# Nanobody substitutions at the interface with a KTSC domain

The target was a bacterial KTSC domain-containing protein: MQPYGNRSGISGVVAYEIGEDFVRAQFDGGETYRYSKKGVGARHLAELKRLAKLGEGLSTYISQHPEVRHGYDRDDPPG

The starting nanobody, numbered sequentially along its chain, was: DVQLVESGGGLVQPGGSLRLSCAASESLSNIKTMAWYRQGPGEQRELVAVILKSGTPYYADSVKGRFTISRDNAKNMVYLLMSNLRPEDTAVYYCNRNNRGPWGQGTQVTVSS

The predicted pose of the binder on its target:
Amino acid sequence: MQPYGNRSGISGVVAYEIGEDFVRAQFDGGETYRYSKKGVGARHLAELKRLAKLGEGLSTYISQHPEVRHGYDRDDPPG
Amino acid sequence: DVQLVESGGGLVQPGGSLRLSCAASESLSNIKTMAWYRQGPGEQRELVAVILKSGTPYYADSVKGRFTISRDNAKNMVYLLMSNLRPEDTAVYYCNRNNRGPWGQGTQVTVSS
């Protein structure tokens, strides 16, 4: 995984991994969540990838889009 | 706000090693994520590595396999072990609470033949 830039200084996201059809985000509590094209759709996945690389807005986007927040893959449970 | 004091910088030859230390004024047991940053001459400060409260580390691609971040919550210390140093690693190195709060003075690392 790559360290998340946290440009705002207040994000709970600390690391991310970008795959072909997913983004995995790790939060400062230790939990990891994987968001796949299947679970959140292509449009949301593309935005998640962009925000992860940017280092700003990723956790806000997840919290403000319930279909994303609840759409994480259940077969990759938080650690 | 927690005070952070960086130390351990110096002048080294390419291929050399250094261990940077970061002393915290308050207990690290309550701080989830600590990080190391660096700022080269005329550059913006960049994230080098993070370490979670659990001790899990993540690295920027530019330092993967060469740098090791660690933390000792009992001693209130965060470390950056730098190996196989290159001239491009020349910078002032800072530790910080995941880009939050005040920044220390940093410690200068110079890699030159």

All structures and effects on binding described here came from computational prediction, not from experiments.

## CDR3 and CDR2 at the target's N-terminal segment

The first round tested N99V in the binder's CDR3, where N99 hydrogen-bonded to the backbone of target N6 and R7. Predicted affinity decreased, and the model could not place the variant with confidence. Valine has no polar side-chain group, so it probably left those backbone groups without a partner.

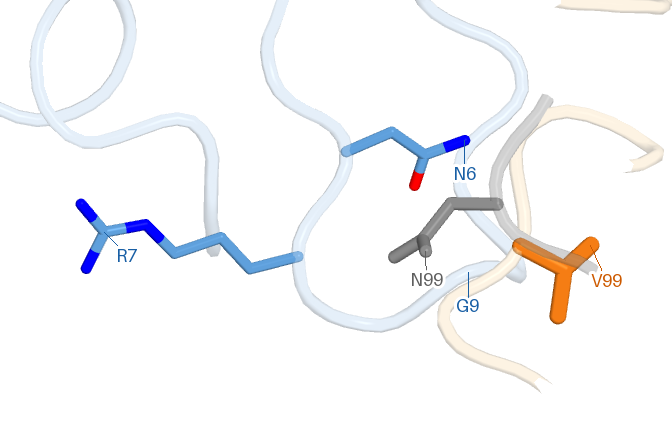
N99V near target N6, R7 and G9, with the old side chain in gray, the new one in orange and target residues in blue. Each close-up shows one of several predicted models, with close polar atoms joined by dashes; the text goes by what most predictions agree on, which may be fewer bonds.

V50A shortened a CDR2 side chain that rested against target P3. This substitution was expected to reduce affinity, and no reliable binding arrangement emerged. Alanine may have been too short to cover the proline ring.

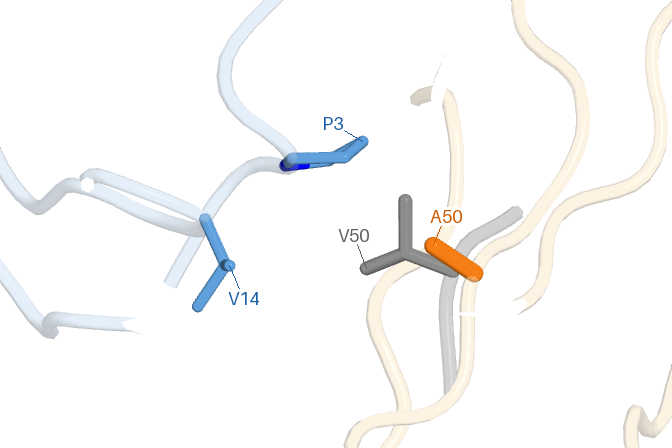
V50A laid onto the earlier design's pose, with target P3 and V14.

Y58P replaced a CDR2 tyrosine that touched target M1, P3, A15 and Q26 and hydrogen-bonded to Q26. Predicted affinity was essentially unchanged, so the starting design remained the parent sequence. Proline kept only P3 and A15, while binder L52 picked up target D28. Despite its broad contact, the aromatic ring appeared dispensable.

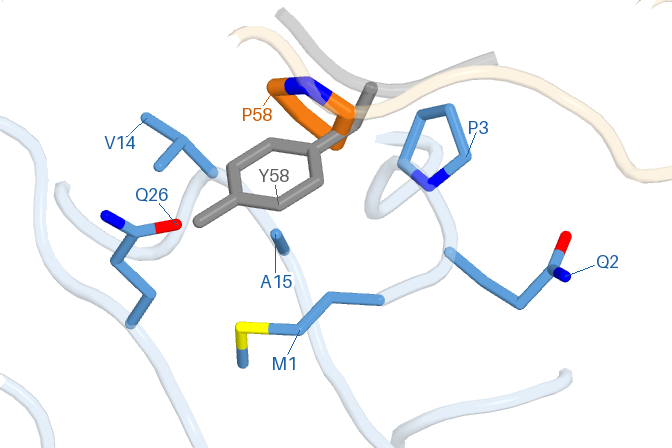
Y58P with target M1, P3, A15 and Q26.

Back in CDR3, N98H altered a residue that lay against target N6 and bonded to it through the backbone. Predicted affinity increased, and the variant became the parent sequence. Histidine preserved those interactions, added a hydrogen bond to the backbone of target Y4 and reached target V14. Its ring probably suited the site by offering both polar nitrogens and a flat packing surface.

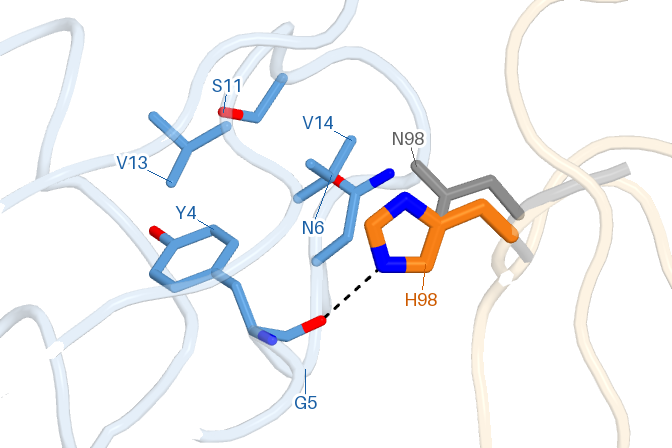
N98H with target Y4, N6 and V14.

## CDR2 on the target's strands

The next round tried Y58N, a small polar replacement for the tyrosine spanning target M1, P3, A15 and Q26. Predicted affinity held about level, and the substitution was not kept. Asparagine retained the A15 contact and the Q26 hydrogen bond, again suggesting that the ring contributed little overall.

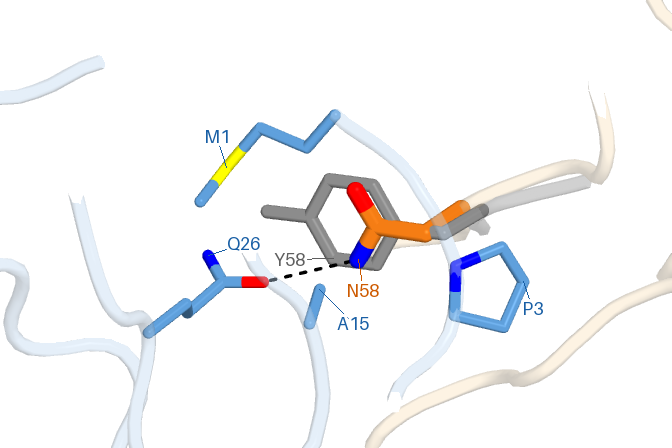
Y58N with target M1, P3, A15 and Q26.

L52F enlarged a CDR2 leucine that sat against target V14 and Q26. The change was expected to reduce affinity greatly, and it left the complex uncertain. Both residues are hydrophobic, but a rigid phenyl ring may not have fitted the space that leucine occupied.

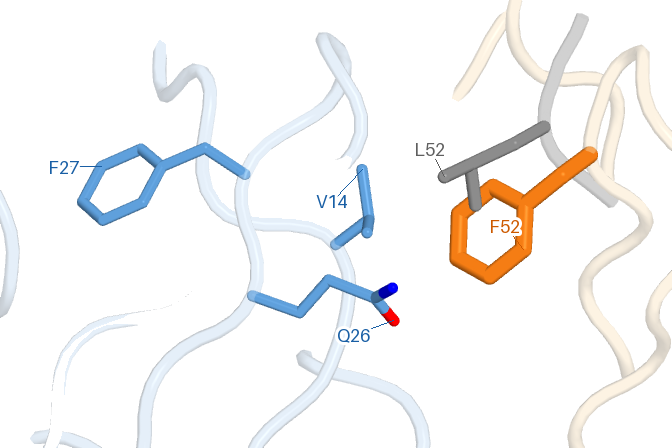
L52F with target V14, Q26 and F27.

## CDR3 beside the target's G9 loop

Binder R100 donated a hydrogen bond to the backbone of target G9, and R100L exchanged it for a nonpolar residue. Predicted affinity decreased sharply, with no dependable placement of the nanobody. The likely cost was arginine's long reach and charged, hydrogen-bonding tip.

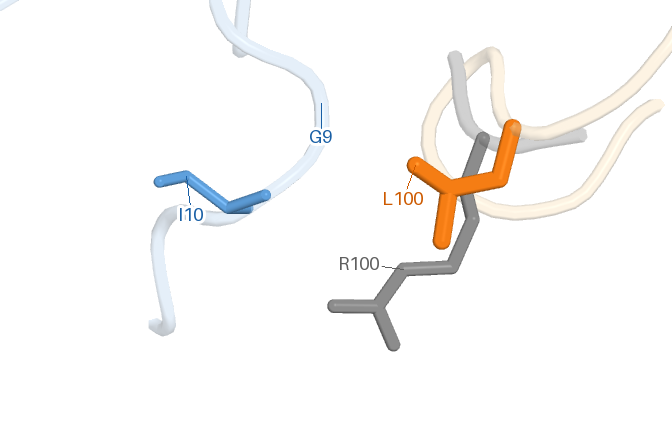
R100L laid onto the earlier design's pose, with target G9 and I10.

R100I put a β-branched side chain in place of the same G9-bonding arginine. It too brought a large decrease in predicted affinity and an unresolved binding mode. Similar results from two hydrophobic shapes pointed to a need for polarity or length.

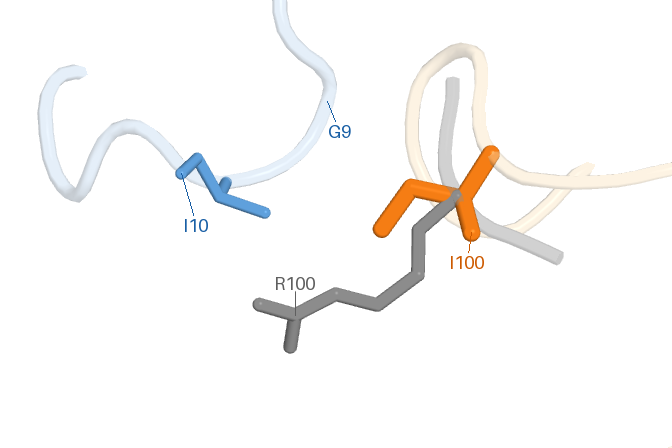
R100I with target G9 and I10.

## CDR2 near the target's first residues

Y58R placed a long, positively charged residue where tyrosine met target M1, P3, A15 and Q26. Predicted affinity decreased steeply, and the model settled on no convincing complex. Because proline and asparagine had been tolerated, arginine's charge or length was a likelier cause than removal of the ring.

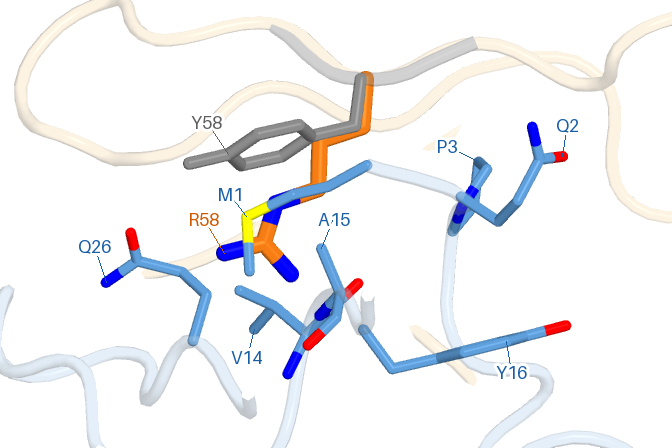
Y58R laid onto the earlier design's pose, with target M1, P3, A15 and Q26.

Y59V changed the neighboring CDR2 tyrosine, which only grazed target M1, Q2 and P3. It was expected to enhance affinity and joined N98H in the parent sequence. Valine stayed just as peripheral. Binder framework residue D61 gained packing against target Q2, while the salt bridge from binder K32 to target D28 and the bond from binder R100 to target G9 disappeared. These contacts did not clearly explain the improvement.

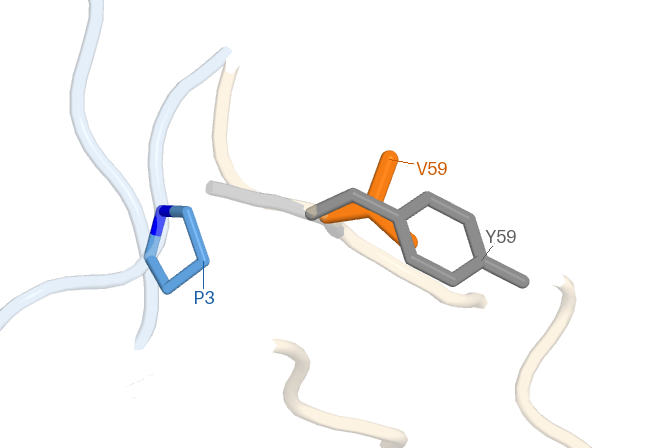
Y59V with target P3.

## CDR3 and CDR1 around target N6, V14 and D28

H98N restored the original asparagine in place of the histidine touching target Y4, N6 and V14. Predicted affinity decreased. The N6 interactions survived, but the Y4 hydrogen bond and V14 contact were lost, and a regained contact between binder Y58 and target P3 did not compensate. The reversal supported the idea that histidine's additional contacts mattered.

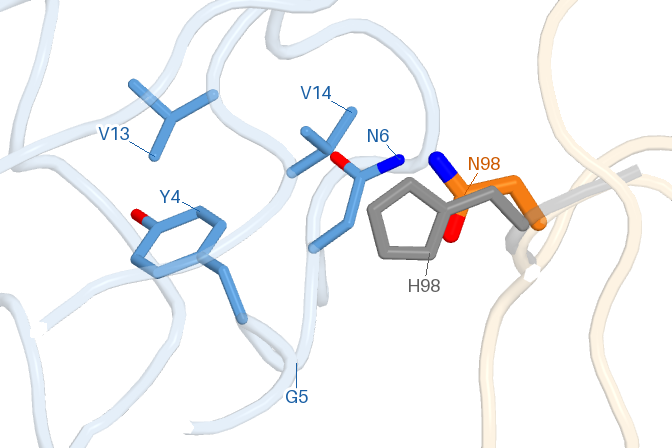
H98N with target Y4, N6 and V14.

In CDR1, K32N substituted a short, neutral amide for the lysine lying against target D28. This was expected to reduce affinity considerably, and the nanobody's position became unclear. Although the parent sequence showed no salt bridge here, a long, positive side chain near the aspartate probably still helped.

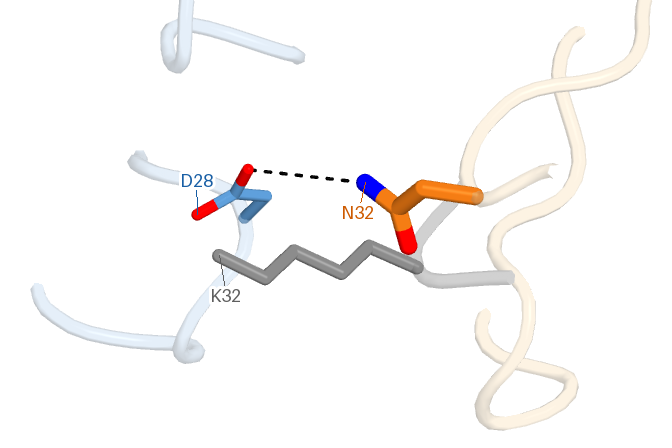
K32N with target D28.

H98Q offered a flexible amide in place of the ring that contacted target Y4, N6 and V14. A large decrease in predicted affinity followed, without a trustworthy model of the complex. Glutamine can form hydrogen bonds, but like asparagine it lacks the ring that seemed to combine bonding with packing.

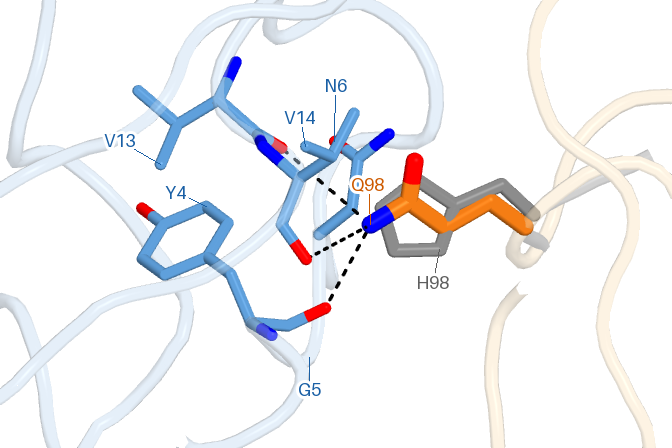
H98Q with target Y4, N6 and V14.

The following round tested N99W at the asparagine bonded to the backbone of target N6 and R7. Predicted affinity decreased markedly, and no well-defined binding geometry was found. Together with the valine result, this suggested that the loop needed a compact polar partner, for which hydrophobic bulk could not stand in.

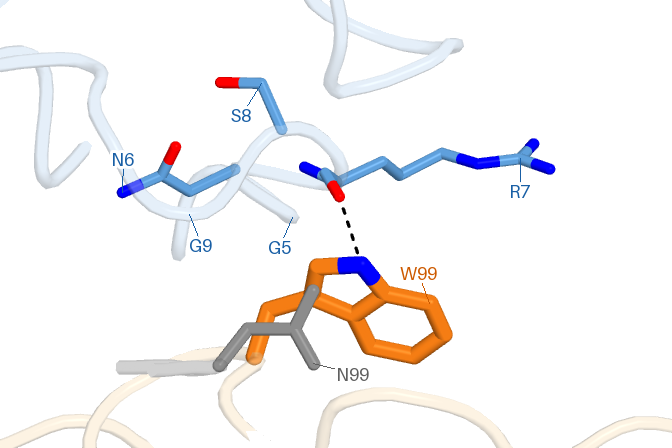
N99W with target N6, R7 and S8.

K32H put a shorter, mostly uncharged ring in place of the lysine beside target D28. The substitution was expected to reduce affinity substantially. Histidine made no consistent contact with the target, although binder Y58 regained target P3 and binder R100 regained its bond to target G9. Like asparagine, it probably lacked the reach and charge to engage D28.

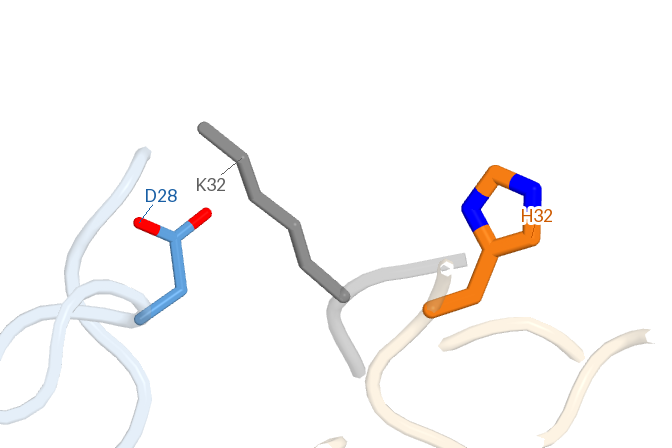
K32H with target D28.

T33V swapped a hydroxyl for a methyl group on the CDR1 threonine that touched target V14. Predicted affinity increased, and the substitution was carried forward with Y59V and N98H. Valine kept the contact, binder V50 also reached V14, and binder R100 recovered its bond to target G9. A side chain of the same shape without the polar group was plausibly a better match for the nonpolar V14.

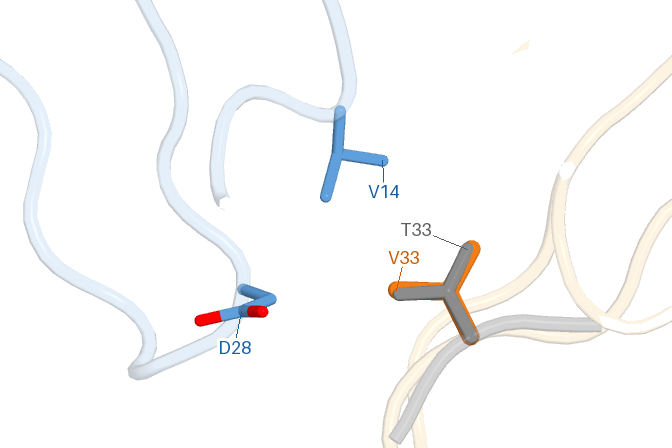
T33V with target V14 and D28.

K32D reversed the charge of the lysine, which in this parent sequence both touched target D28 and formed a salt bridge with it. Predicted affinity decreased by a wide margin. The new aspartate sat close to D28, binder V50 lost target V14, and binder Y58 gained target P3. Repulsion between the acids probably compounded the loss of lysine's reach and positive charge.

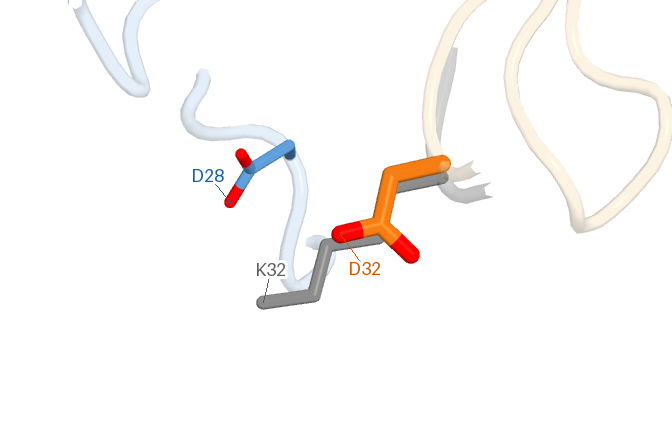
K32D with target D28.

## CDR2 at target A15 and Q26

Y58N was tested again, now alongside T33V/Y59V/N98H, where the tyrosine touched target M1, A15 and Q26 and hydrogen-bonded to Q26. This time it was expected to enhance affinity, and it was kept. Asparagine held the A15 contact and the Q26 bond. Binder V33 and L52 both reached target D28 and binder K64 bonded to the backbone of target M1, while binder V50 lost target V14. The smaller residue may have let the interface settle differently. Since the same substitution had earlier been neutral, its benefit apparently depended on T33V, Y59V or both.

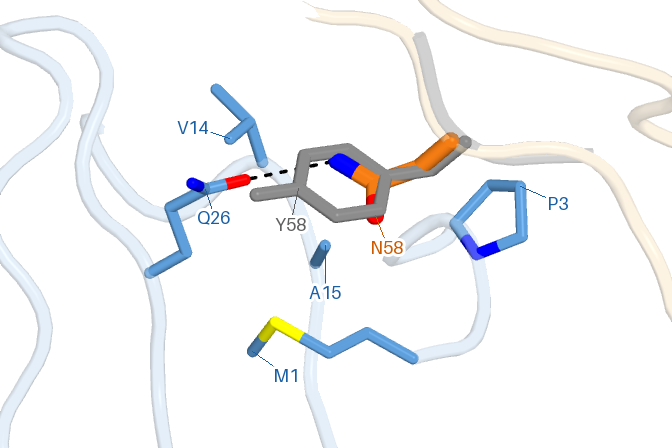
Y58N with target M1, A15 and Q26.

## What the target asks of a binder

The best design overall carried T33V/Y58N/Y59V/N98H. Its interface was modelled with confidence, and its predicted affinity was far higher than that of the starting nanobody.

Its sequence was: DVQLVESGGGLVQPGGSLRLSCAASESLSNIKVMAWYRQGPGEQRELVAVILKSGTPNVADSVKGRFTISRDNAKNMVYLLMSNLRPEDTAVYYCNRHNRGPWGQGTQVTVSS

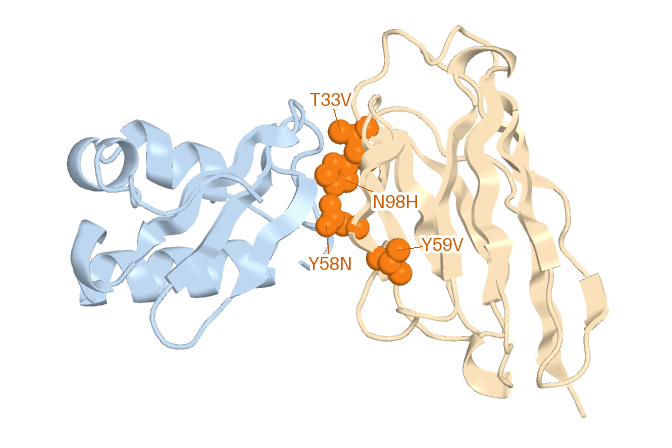
The whole final complex, with the target in pale blue, the binder in pale orange and side chains that differ from the start as orange spheres.

Along the target's loop from Y4 to I10, the predictions favored CDR3 side chains that could hydrogen-bond to the backbone. Binder H98 bonded to Y4 while packing against N6 and V14, N99 bonded to N6 and R7, and R100 bonded to G9 and lay against G9 and I10. Amides at 98 and hydrophobic replacements at 99 or 100 were all expected to reduce affinity.

Around target P3 and V14, the predictions favored medium-sized aliphatic residues: binder V33, V50 and L52, with the untested framework residue L47 also covering P3. Shrinking position 50 to alanine and enlarging position 52 to phenylalanine were both unfavorable. Opposite target D28, lysine at binder position 32 was strongly preferred over shorter neutral or acidic residues.

Near the target's N terminus, the predictions favored a small polar residue at binder position 58 that retained the Q26 hydrogen bond, though only once V33 and V59 were present. Valine at 59 helped for unclear reasons, and binder D61 and K64 supplied hydrogen bonds to target Q2 and M1. The changes the predictions most disfavored were arginine at 58, aromatic bulk at 52 or 99, glutamine at 98, and removal of the long, positive side chains at 32 and 100.